# Reading a minibinder interface on an adhesin head domain

How does a protein grip a site that offers so few large side chains? Much of this one consists of glycine, alanine, serine and threonine, with scattered charges and a leucine-rich helical stretch. A partner must make use of exposed backbone and small patches, and pay for any water it strips from polar groups.

The target is a putative auto-transporter adhesin head GIN domain-containing protein from Pseudonocardia, possibly just one domain of it. The binder has 84 residues. Every structure and every effect on binding here is a computer prediction, not a measurement.

Target sequence: MPRCRTALLASLAAALTACATAPAPVLSPADGTTAPTAPTAGESRDVAGFTGVELSTVGDLVIEQTGTESLTIEAAPEVVPLLTSEVSGGVLRLGVAPGAEITTREPIVYRLTVAALDALSVSGAGDVTATGLRTERLTVEIDGAGDVTPAGEAGTQVVTVTGAGDYDAEGLSSRTAEITVEGTGDAVVAVSERLDVRIDGVGSVEYIGDPVVTRDIDGVGSVQPR

Starting binder: MKAYQLYVVANSEDGEYEALLILRPDEDISFEELEEEIREALRKIVEENPEFEDISFILTEMDLTEEEYKKKQKKAGVRFKRRR

Co-folded model of the target and the binder:
Amino acid sequence: MPRCRTALLASLAAALTACATAPAPVLSPADGTTAPTAPTAGESRDVAGFTGVELSTVGDLVIEQTGTESLTIEAAPEVVPLLTSEVSGGVLRLGVAPGAEITTREPIVYRLTVAALDALSVSGAGDVTATGLRTERLTVEIDGAGDVTPAGEAGTQVVTVTGAGDYDAEGLSSRTAEITVEGTGDAVVAVSERLDVRIDGVGSVEYIGDPVVTRDIDGVGSVQPR
Amino acid sequence: MKAYQLYVVANSEDGEYEALLILRPDEDISFEELEEEIREALRKIVEENPEFEDISFILTEMDLTEEEYKKKQKKAGVRFKRRR
């Protein structure tokens, strides 16, 4: 009790006031079992008029390009009303009500279908998958914490990692790719013509295909064929 | 193993602070007791930092393998996003 409480308070205070980046390790004694949580309920949200998506909260985002726009949010019934889904400037932003205090034993999952997708951003904490993509250009930003896995076809993909997460795009066929790692994370891309990679942070890039490769590695990592 | 993901957003006039913590308590604490400790810690932080206009959090109980825990810990941290 006292050691755990003290460590928790110190870690949280440091995180919020000093912008510390190092996580604190915690030993976990094995004890206590909780029952499985109740099934997750889904709620439909009316969303339209976007080609970009931003995950700005906790949860997993599952995107399928189908030609129609729809959103279902799966979370505990008491959590759903606190989860927001707003379209502005052509971007669907998935967020949380200001000041919300949420505790849950159930995952939060956003199931999204889109007509078109050209921009994807993770500024919160969660993993994103996007399937069936057919686009001339896909811009991906990982500013928070999460992995992004796109699949389909994109003429050009432009990826920037300033936060923490992996970009697993072996299933996304493209002609050109531009990858910038300023934070932490690894990338896998499938590219046929040109691959430009800049690593100022920590991470490695693997590529599938036989593109012309340009490398600028000032940080820690490598660029190599898979 | 039992683990907890705590995601906190603290908004201020200049931007927002985001903290992602992956917790594995080293003693027997219930989820309800952990929630109470987190609420108390956040209340104190708000009292000591009046520049925060609001604070929100999401605390999620998880059952993780050791490998999954290490992967989530790798992504833990604090970020500040300046408001434009």
């Amino acid at each position: 009790m006292p050691r755990c409480r003290t460590a928790l308070l110190a870690s949280l205070a440091a995180a919020l006031t000093a912008c510390a980046t190092a996580p604190a390790p915690v030993l976990s004694p094995a004890d206590g079992t909780t029952a499985p949580t109740a099934p997750t309920a889904g709620e439909s949200r009316d969303v339209a008029g976007f080609t970009g998506v931003e995950l700005s909260t906790v949860g997993d985002l599952v995107i399928e390009q189908t030609g129609t726009e729809s959103l279902t949010i799966e979370a505990a019934p008491e959590v759903v009303p606190l989860l927001t889904s707003e379209v502005s400037g052509g971007v669907l932003r998935l967020g949380v009500a200001p000041g919300a205090e949420i505790t849950t034993r159930e995952p939060i999952v956003y199931r999204l279908t889109v007509a078109a997708l050209d921009a994807l951003s993770v500024s919160g904490a969660g993993d994103v998958t996007a399937t069936g993509l057919r686009t001339e250009r896909l811009t991906v930003e990982i500013d928070g914490a999460g992995d992004v896995t796109p699949a389909g076809e994109a003429g050009t993909q432009v990826v920037t990692v300033t936060g923490a997460g992996d970009y697993d795009a072996e299933g996304l066929s493209s002609r050109t790719a531009e990858i910038t790692v300023e934070g932490t994370g690894d990338a896998v891309v499938a590219v046929s013509e040109r691959l430009d990679v800049r690593i100022d942070g920590v991470g490695s890039v693997e590529y599938i295909g036989d593109p012309v490769v340009t490398r600028d590695i000032d940080g820690v990592g490598s660029v190599q064929p898979r | 193993m039992k683990a907890y993901q705590l995601y906190v957003v603290a908004n201020s006039e200049d931007g927002e602070y985001e903290a992602l913590l992956i917790l594995r308590p080293d003693e027997d604490i219930s989820f309800e007791e952990l929630e109470e400790e987190i609420r108390e810690a956040l209340r104190k932080i708000v009292e000591e930092n009046p520049e925060f206009e609001d604070i929100s959090f999401i605390l999620t109980e998880m059952d993780l393998t050791e490998e999954e825990y290490k992967k989530k810990q790798k992504k833990a941290g604090v970020r500040f996003k300046r408001r434009r």

Each variant is made from, and compared with, the best design so far, called the template. Edits are always in the binder, and target residues are labelled as such.

## Variant 1

With glutamate in place of Asp28 and glutamine in place of Ile38, would the binder hold the target more firmly?

Result: No, the predicted hold is about the same, and the template stays. Loop position 28 has no steady contact either way. In helix 1, Gln38 only grazes target Leu16, Cys19 and Ala20, where isoleucine made no lasting contact.

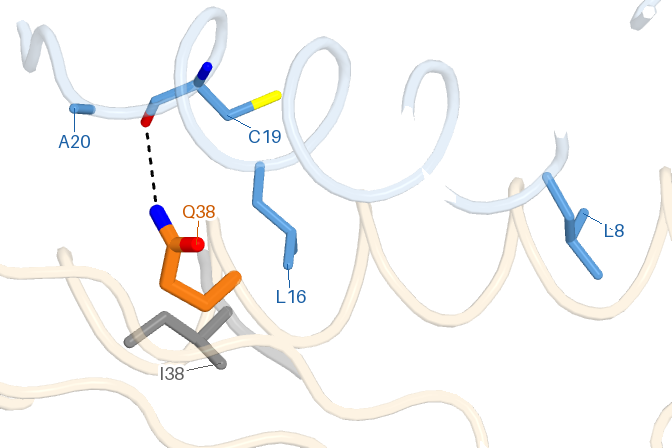
Glutamine in place of Ile38 near target Leu16, Cys19 and Ala20, with the old side chain gray, the new one orange and target residues blue. Each close-up shows one of several predicted models, with close polar atoms joined by dashes; the text follows the consensus of the predictions, so the two can differ.

## Variant 2

Does arginine in place of Lys75, with isoleucine in place of Val78, gain or lose affinity?

Result: Neither; predicted affinity is conserved, and the template stands. In helix 2, arginine keeps lysine's salt bridges to target Asp127 and Asp147, so either positive group seems to serve. Ile78, in strand 4, adds packing on target Leu9 without evident benefit.

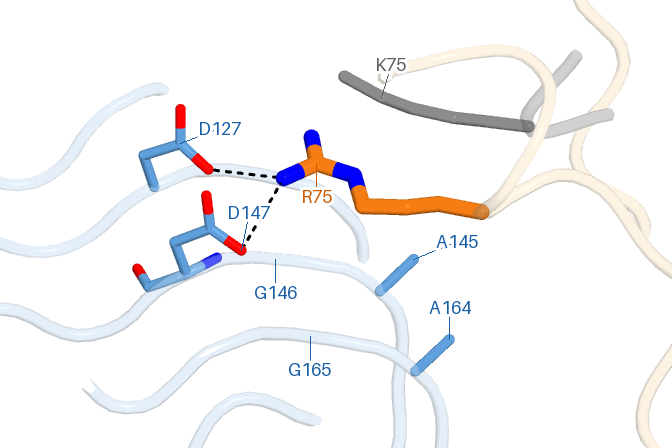
Arginine in place of Lys75, with target Asp127, Ala145 and Asp147.

## Variant 3

Does the binder lose affinity with asparagine in place of Tyr7 and tyrosine in place of Ser56?

Result: Yes, affinity is predicted to fall, so both edits are dropped. In strand 1, Tyr7 covers target Val58, Gly124 and Ala125, while the smaller, polar asparagine reaches only Val58. Tyr56, in strand 3, adds target Val96 to serine's contacts with Gly99 and Ala100. Losing the ring at position 7 is a plausible cause, though neither edit is tested alone.

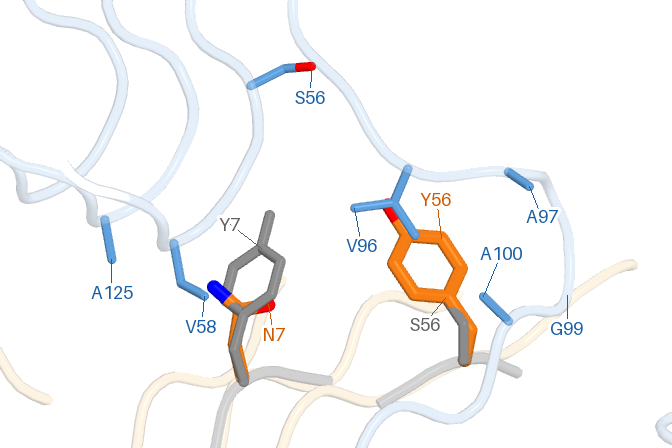
Asparagine in place of Tyr7 and tyrosine in place of Ser56, with target Val58, Val96, Gly99, Ala100 and Ala125.

## Variant 4

Do leucine in place of Phe31 and histidine in place of Lys81 make a weaker or stronger partner?

Result: Stronger, the prediction suggests, and this variant becomes the template. In helix 1, Leu31 keeps phenylalanine's packing on target Thr103 and Arg105 but leaves Thr104. In strand 4, position 81 trades a hydrogen bond to the backbone of target Ser123 for packing on Asp143. The binder shifts, perhaps into a better fit, but neither edit can claim the credit alone.

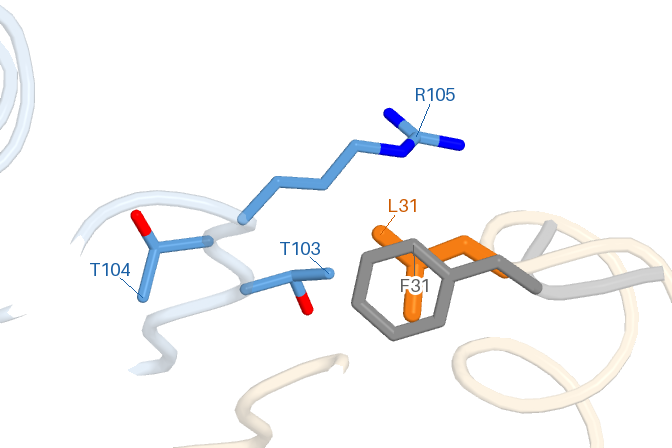
Leucine in place of Phe31, with target Thr103, Thr104 and Arg105.

## Variant 5

Do methionine in place of Tyr69 and tyrosine in place of Ala76 improve binding, or are they a liability?

Result: They are a large predicted liability and are discarded. Neither position, in helix 2 and the following loop, steadily touches the target before or after. Yet the binder moves, and Tyr7 leaves target Ala125 while Arg79 leaves target Gly144. An indirect effect through the binder's own packing is possible.

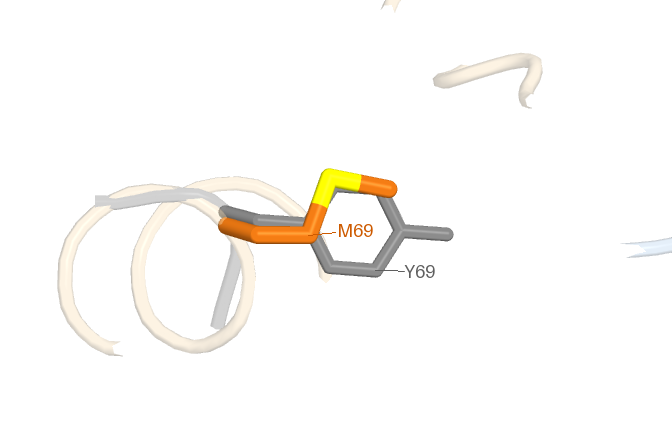
Methionine in place of Tyr69, with the old binder overlaid on the new pose and no target residue close enough to draw.

## Variant 6

Would methionine in place of Glu37 and glutamine in place of Glu40 give a firmer hold?

Result: No, the computed hold is about as firm as before, and neither edit is kept. Both remove a negative charge from helix 1 that has no steady target partner in this comparison. Met37 gains packing on target Cys19, apparently worth little, and Gln40 remains unengaged.

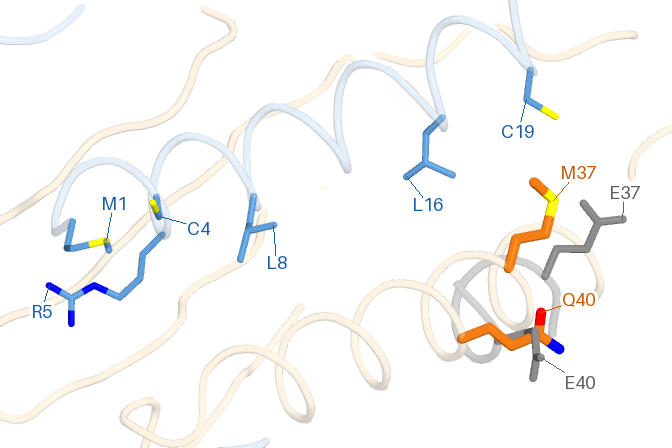
Methionine in place of Glu37 and glutamine in place of Glu40, with target Arg5, Leu8, Leu16 and Cys19.

## Variant 7

Is affinity gained or lost with leucine in place of Ala19 and serine in place of Asp54?

Result: Neither, by prediction, so the template is unchanged. Leu19 reaches from strand 2 to target Leu12 and Ala13, which alanine did not steadily touch. Ser54 rests on target Pro98 as aspartate did. Leucine suits that greasy helix chemically, but extra contact need not mean a better interface.

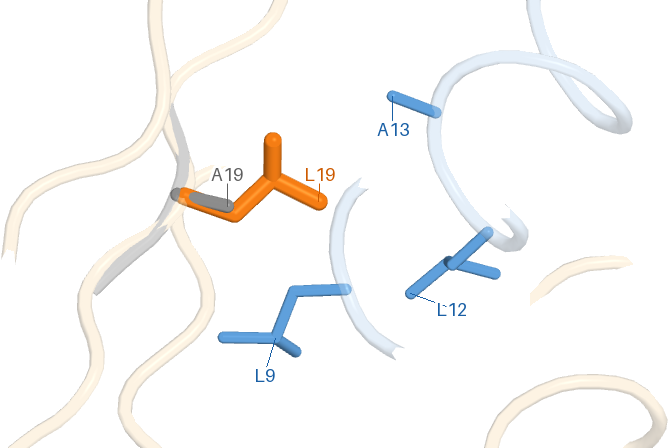
Leucine in place of Ala19 near target Leu9, Leu12 and Ala13, with the old binder overlaid on the new pose.

## Variant 8

Does affinity suffer with histidine in place of Leu59 and arginine in place of Glu66?

Result: Yes, the predicted loss is large, and the template stays. In strand 3, His59 retains leucine's backbone hydrogen bonds to target Ile102 and Thr104 and its packing on Thr103. Position 66, in helix 2, has no steady contact either way. The contacts do not explain the loss, although a polar ring may sit poorly where leucine fitted.

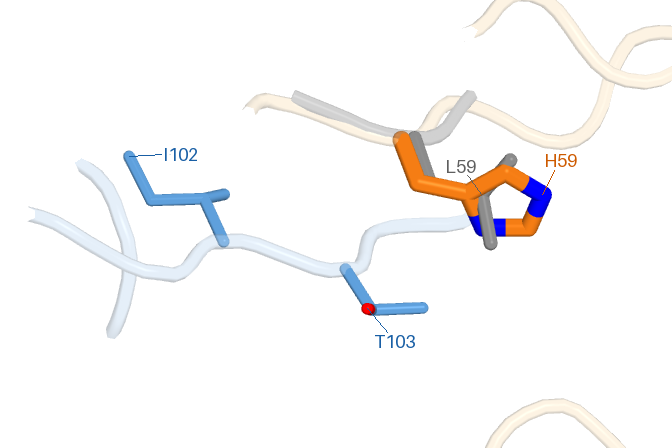
Histidine in place of Leu59, with target Ile102 and Thr103.

## Variant 9

Is the binder a weaker or stronger partner with tryptophan in place of Met1 and threonine in place of Arg79?

Result: It appears weaker in the prediction, and the edits are dropped. At the previously unengaged N-terminus, Trp1 just brushes target Val26. In strand 4, Arg79 lies on target Gly144, whereas the short threonine only skims Asp143. Tyr7 also leaves target Ala125, and Glu35 stops packing on target Thr103. Lost reach at position 79 may contribute.

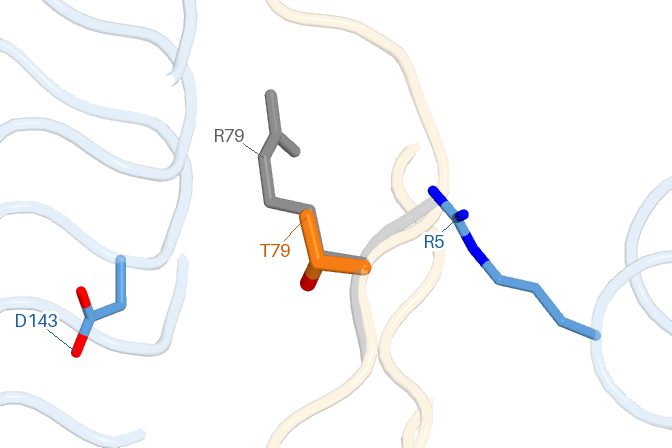
Threonine in place of Arg79 near target Asp143, with the old binder overlaid on the new pose.

## Variant 10

Are glutamine in place of Glu18 and serine in place of Glu35 an improvement or a liability?

Result: They improve predicted binding, and both enter the template. In strand 2, Glu18 only grazes target Ser123, Gly124 and Gly144, while Gln18 hydrogen-bonds to the Ser123 backbone. An amide can donate to a backbone carbonyl, which a charged carboxylate cannot. In helix 1, Ser35 preserves glutamate's hydrogen bond and packing with target Thr103. Either the new bond or the removal of charge could account for the gain.

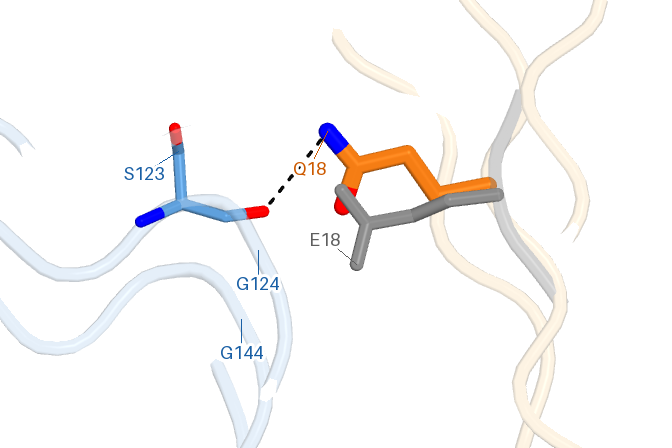
Glutamine in place of Glu18, with target Ser123, Gly124 and Gly144.

## Variant 11

If the binder had glycine in place of Val46 and tyrosine in place of Arg79, would it hold more firmly?

Result: No, the modelled hold is similar, so the template remains. Position 46, in helix 1, makes no steady contact in either form. Tyr79 keeps arginine's contact with target Gly144 and adds Ala145 and Gly163. Set beside the threonine variant, this suggests that reach matters more than charge here.

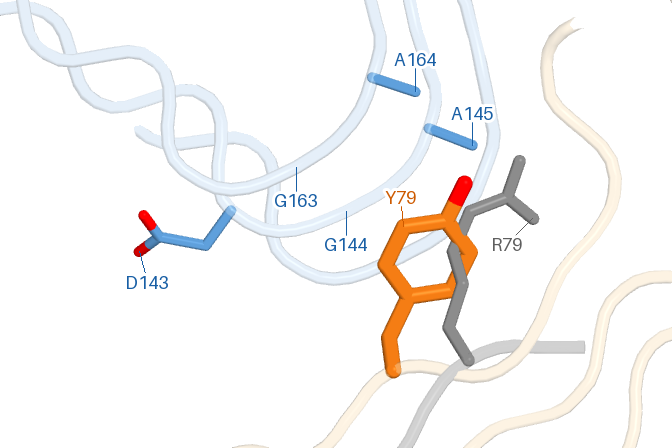
Tyrosine in place of Arg79, with target Gly144, Ala145 and Gly163.

## Variant 12

Do isoleucine in place of Tyr17 and asparagine in place of Asp28 raise or lower affinity?

Result: Neither; computed affinity holds level, and the edits are left behind. Position 17, in strand 2, has no steady partner before or after, and position 28 gives up only a faint touch on target Met1. Little seems to depend on either.

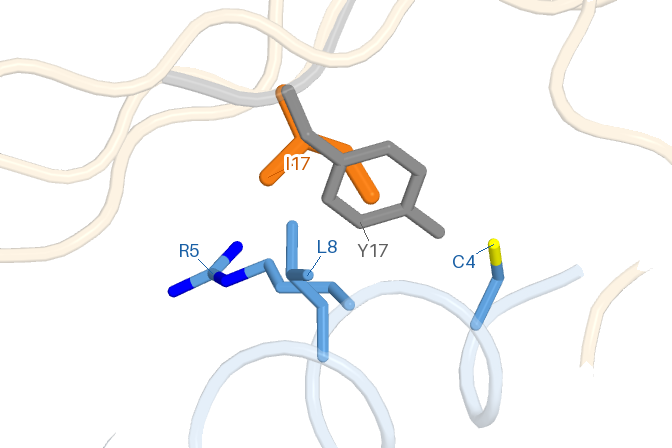
Isoleucine in place of Tyr17 near target Cys4, Arg5 and Leu8, with the old binder overlaid on the new pose.

## Variant 13

Is affinity lost when isoleucine in place of Tyr17 comes with isoleucine in place of Thr60?

Result: No, predicted affinity is preserved, and the template stays. This time Ile17 finds target Cys19. In strand 3, Ile60 keeps threonine's packing on target Thr104 and adds Ile108. Both side chains branch at the beta carbon and suit strands, which may explain the tolerance.

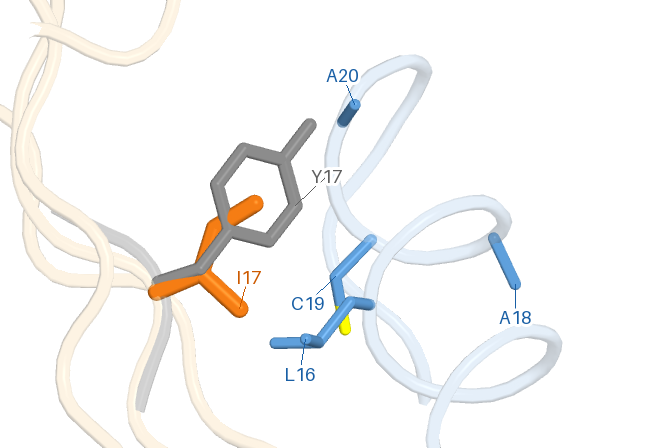
Isoleucine in place of Tyr17, with target Leu16, Ala18, Cys19 and Ala20.

## Variant 14

Do valine in place of Ala19 and arginine in place of Lys75 make a weaker or stronger partner?

Result: Apparently neither, as modelled, and neither edit is kept. Val19 turns a glancing contact with target Leu16 into packing on Leu12 and Leu16. In this template Lys75 pairs only with target Asp147, and arginine adds Asp127. That extra salt bridge may barely repay the water it displaces.

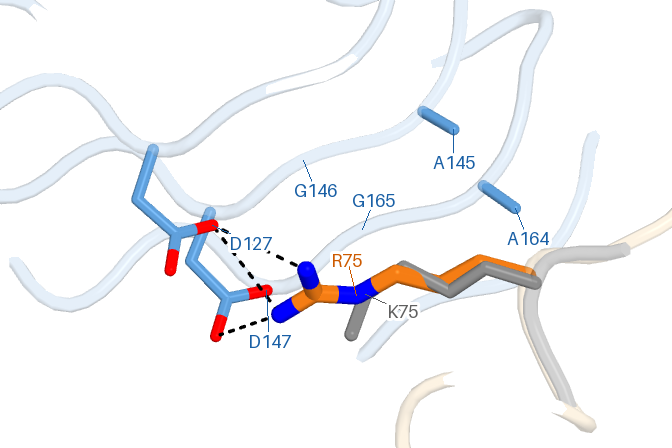
Arginine in place of Lys75, with target Asp127, Gly146, Asp147 and Ala164.

## Variant 15

Does arginine in place of Lys75, with histidine in place of Gly77, help or hinder binding?

Result: The pair is a predicted liability and is dropped. Arg75 bridges both target aspartates but loses lysine's packing on Ala145 and Ala164. In strand 4, His77 presses on target Gly144 and Ala145, where glycine had no steady contact. Arg79 leaves target Gly144 and hydrogen-bonds to the Asp143 backbone. Since Arg75 is tolerated in other variants, crowding by histidine is the likelier cause.

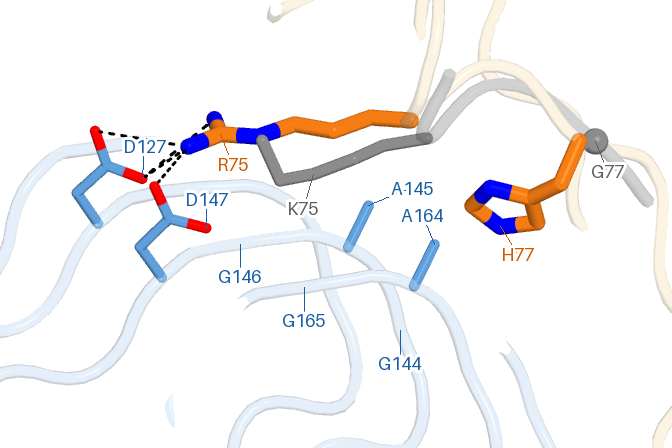
Arginine in place of Lys75 and histidine in place of Gly77, with target Asp127, Gly144, Ala145 and Asp147.

## Variant 16

Would the hold be firmer with tyrosine in place of Asp26 and leucine in place of Gln73?

Result: No, it is predicted to be far weaker, and the template stays. Asp26, in a loop, only brushes target Cys4, and Gln73, in helix 2, has no steady contact. The variant cannot be placed reliably on the target, so contacts offer no explanation.

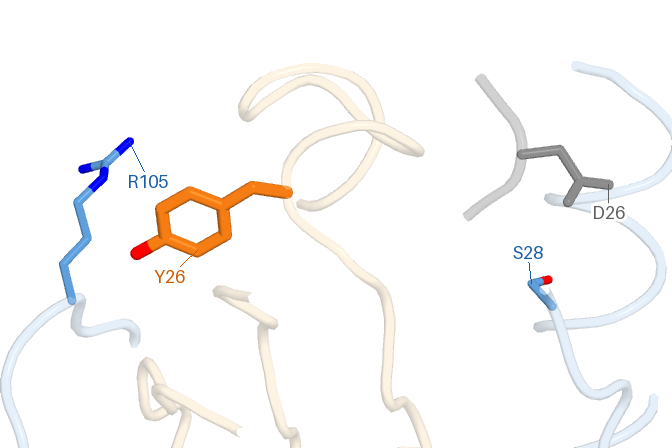
Tyrosine in place of Asp26 near target Ser28 and Arg105, with the variant overlaid on the earlier design's pose.

## Variant 17

Does the binder gain or lose affinity with glycine in place of Glu32 and arginine in place of Lys75?

Result: Neither; expected affinity is conserved, and the template is retained. In helix 1, Gly32 gives up the salt bridge to target Arg105 and only skims Asp31 and Thr33. Arg75 again adds target Asp127. The Glu32 bridge looks dispensable, though new contacts elsewhere, including Phe80 on target Leu9, may compensate.

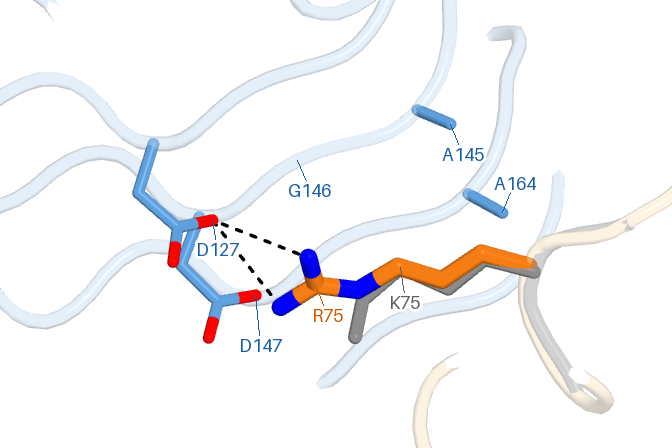
Arginine in place of Lys75 near target Asp127 and Asp147, with the old binder overlaid on the new pose.

## Variant 18

Do glutamine in place of Glu32 and arginine in place of Ile58 cost affinity?

Result: Yes, predicted affinity falls sharply, and both are discarded. Gln32 loses the bridge to target Arg105, but so did glycine without evident harm. Suspicion therefore falls on strand 3, where Ile58 nestles against target Val58 and Ile102. Arginine keeps those contacts and adds target Val96, placing a charge among hydrophobic groups. Nearby, binder Ser56 loses its hydrogen bonds to the backbone of target Gly99 and Ala100.

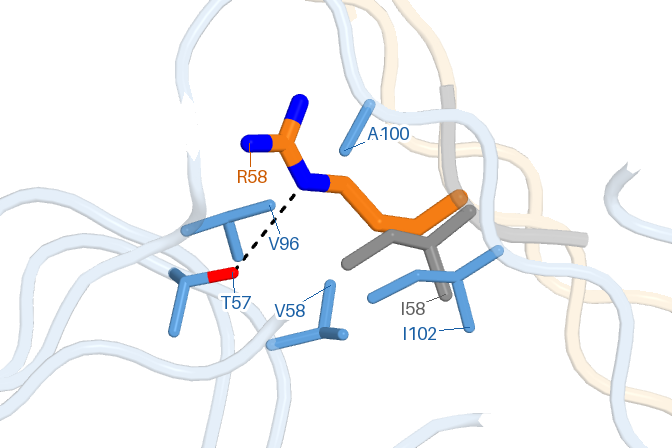
Arginine in place of Ile58, with target Val58, Val96 and Ile102.

## What this target wants

The best design is variant 10, which carries Gln18, Leu31, Ser35 and His81. It is predicted to bind better than the starting design, with a confidently modelled interface.

Final binder: MKAYQLYVVANSEDGEYQALLILRPDEDISLEELSEEIREALRKIVEENPEFEDISFILTEMDLTEEEYKKKQKKAGVRFHRRR

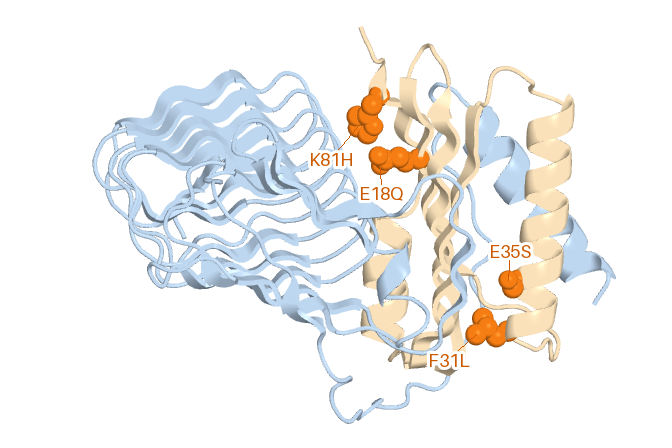
The final complex, with the target pale blue, the binder pale orange and the side chains that differ from the start as orange spheres.

The predictions favor an interface built around strand 3, where binder Phe57, Leu59 and Glu61 pair their backbone with target Ala100, Ile102 and Thr104. Hydrophobic side chains appear to suit positions 58 and 59. Alongside, Leu31 and the small hydrogen-bonding Ser35 meet target Thr103, while Arg39 and Glu61 complement target Glu101 and Arg105.

Over the target's glycine-rich loops, the predictions favor a broad ring at binder position 7, a neutral hydrogen-bond donor at 18, lysine or arginine at 75, and a long side chain at 79. Binder Val8, Leu21, Leu23 and Ile45 cover the target's leucine-rich helix, but further packing there brings no clear predicted gain.

The changes to avoid, each inferred from paired edits, are charge at 58, a polar ring at 59, bulk at 77, and shorter side chains at 7 or 79. Positions with little target contact also deserve care, since the paired edits at 69 and 76, and at 26 and 73, bring large predicted losses.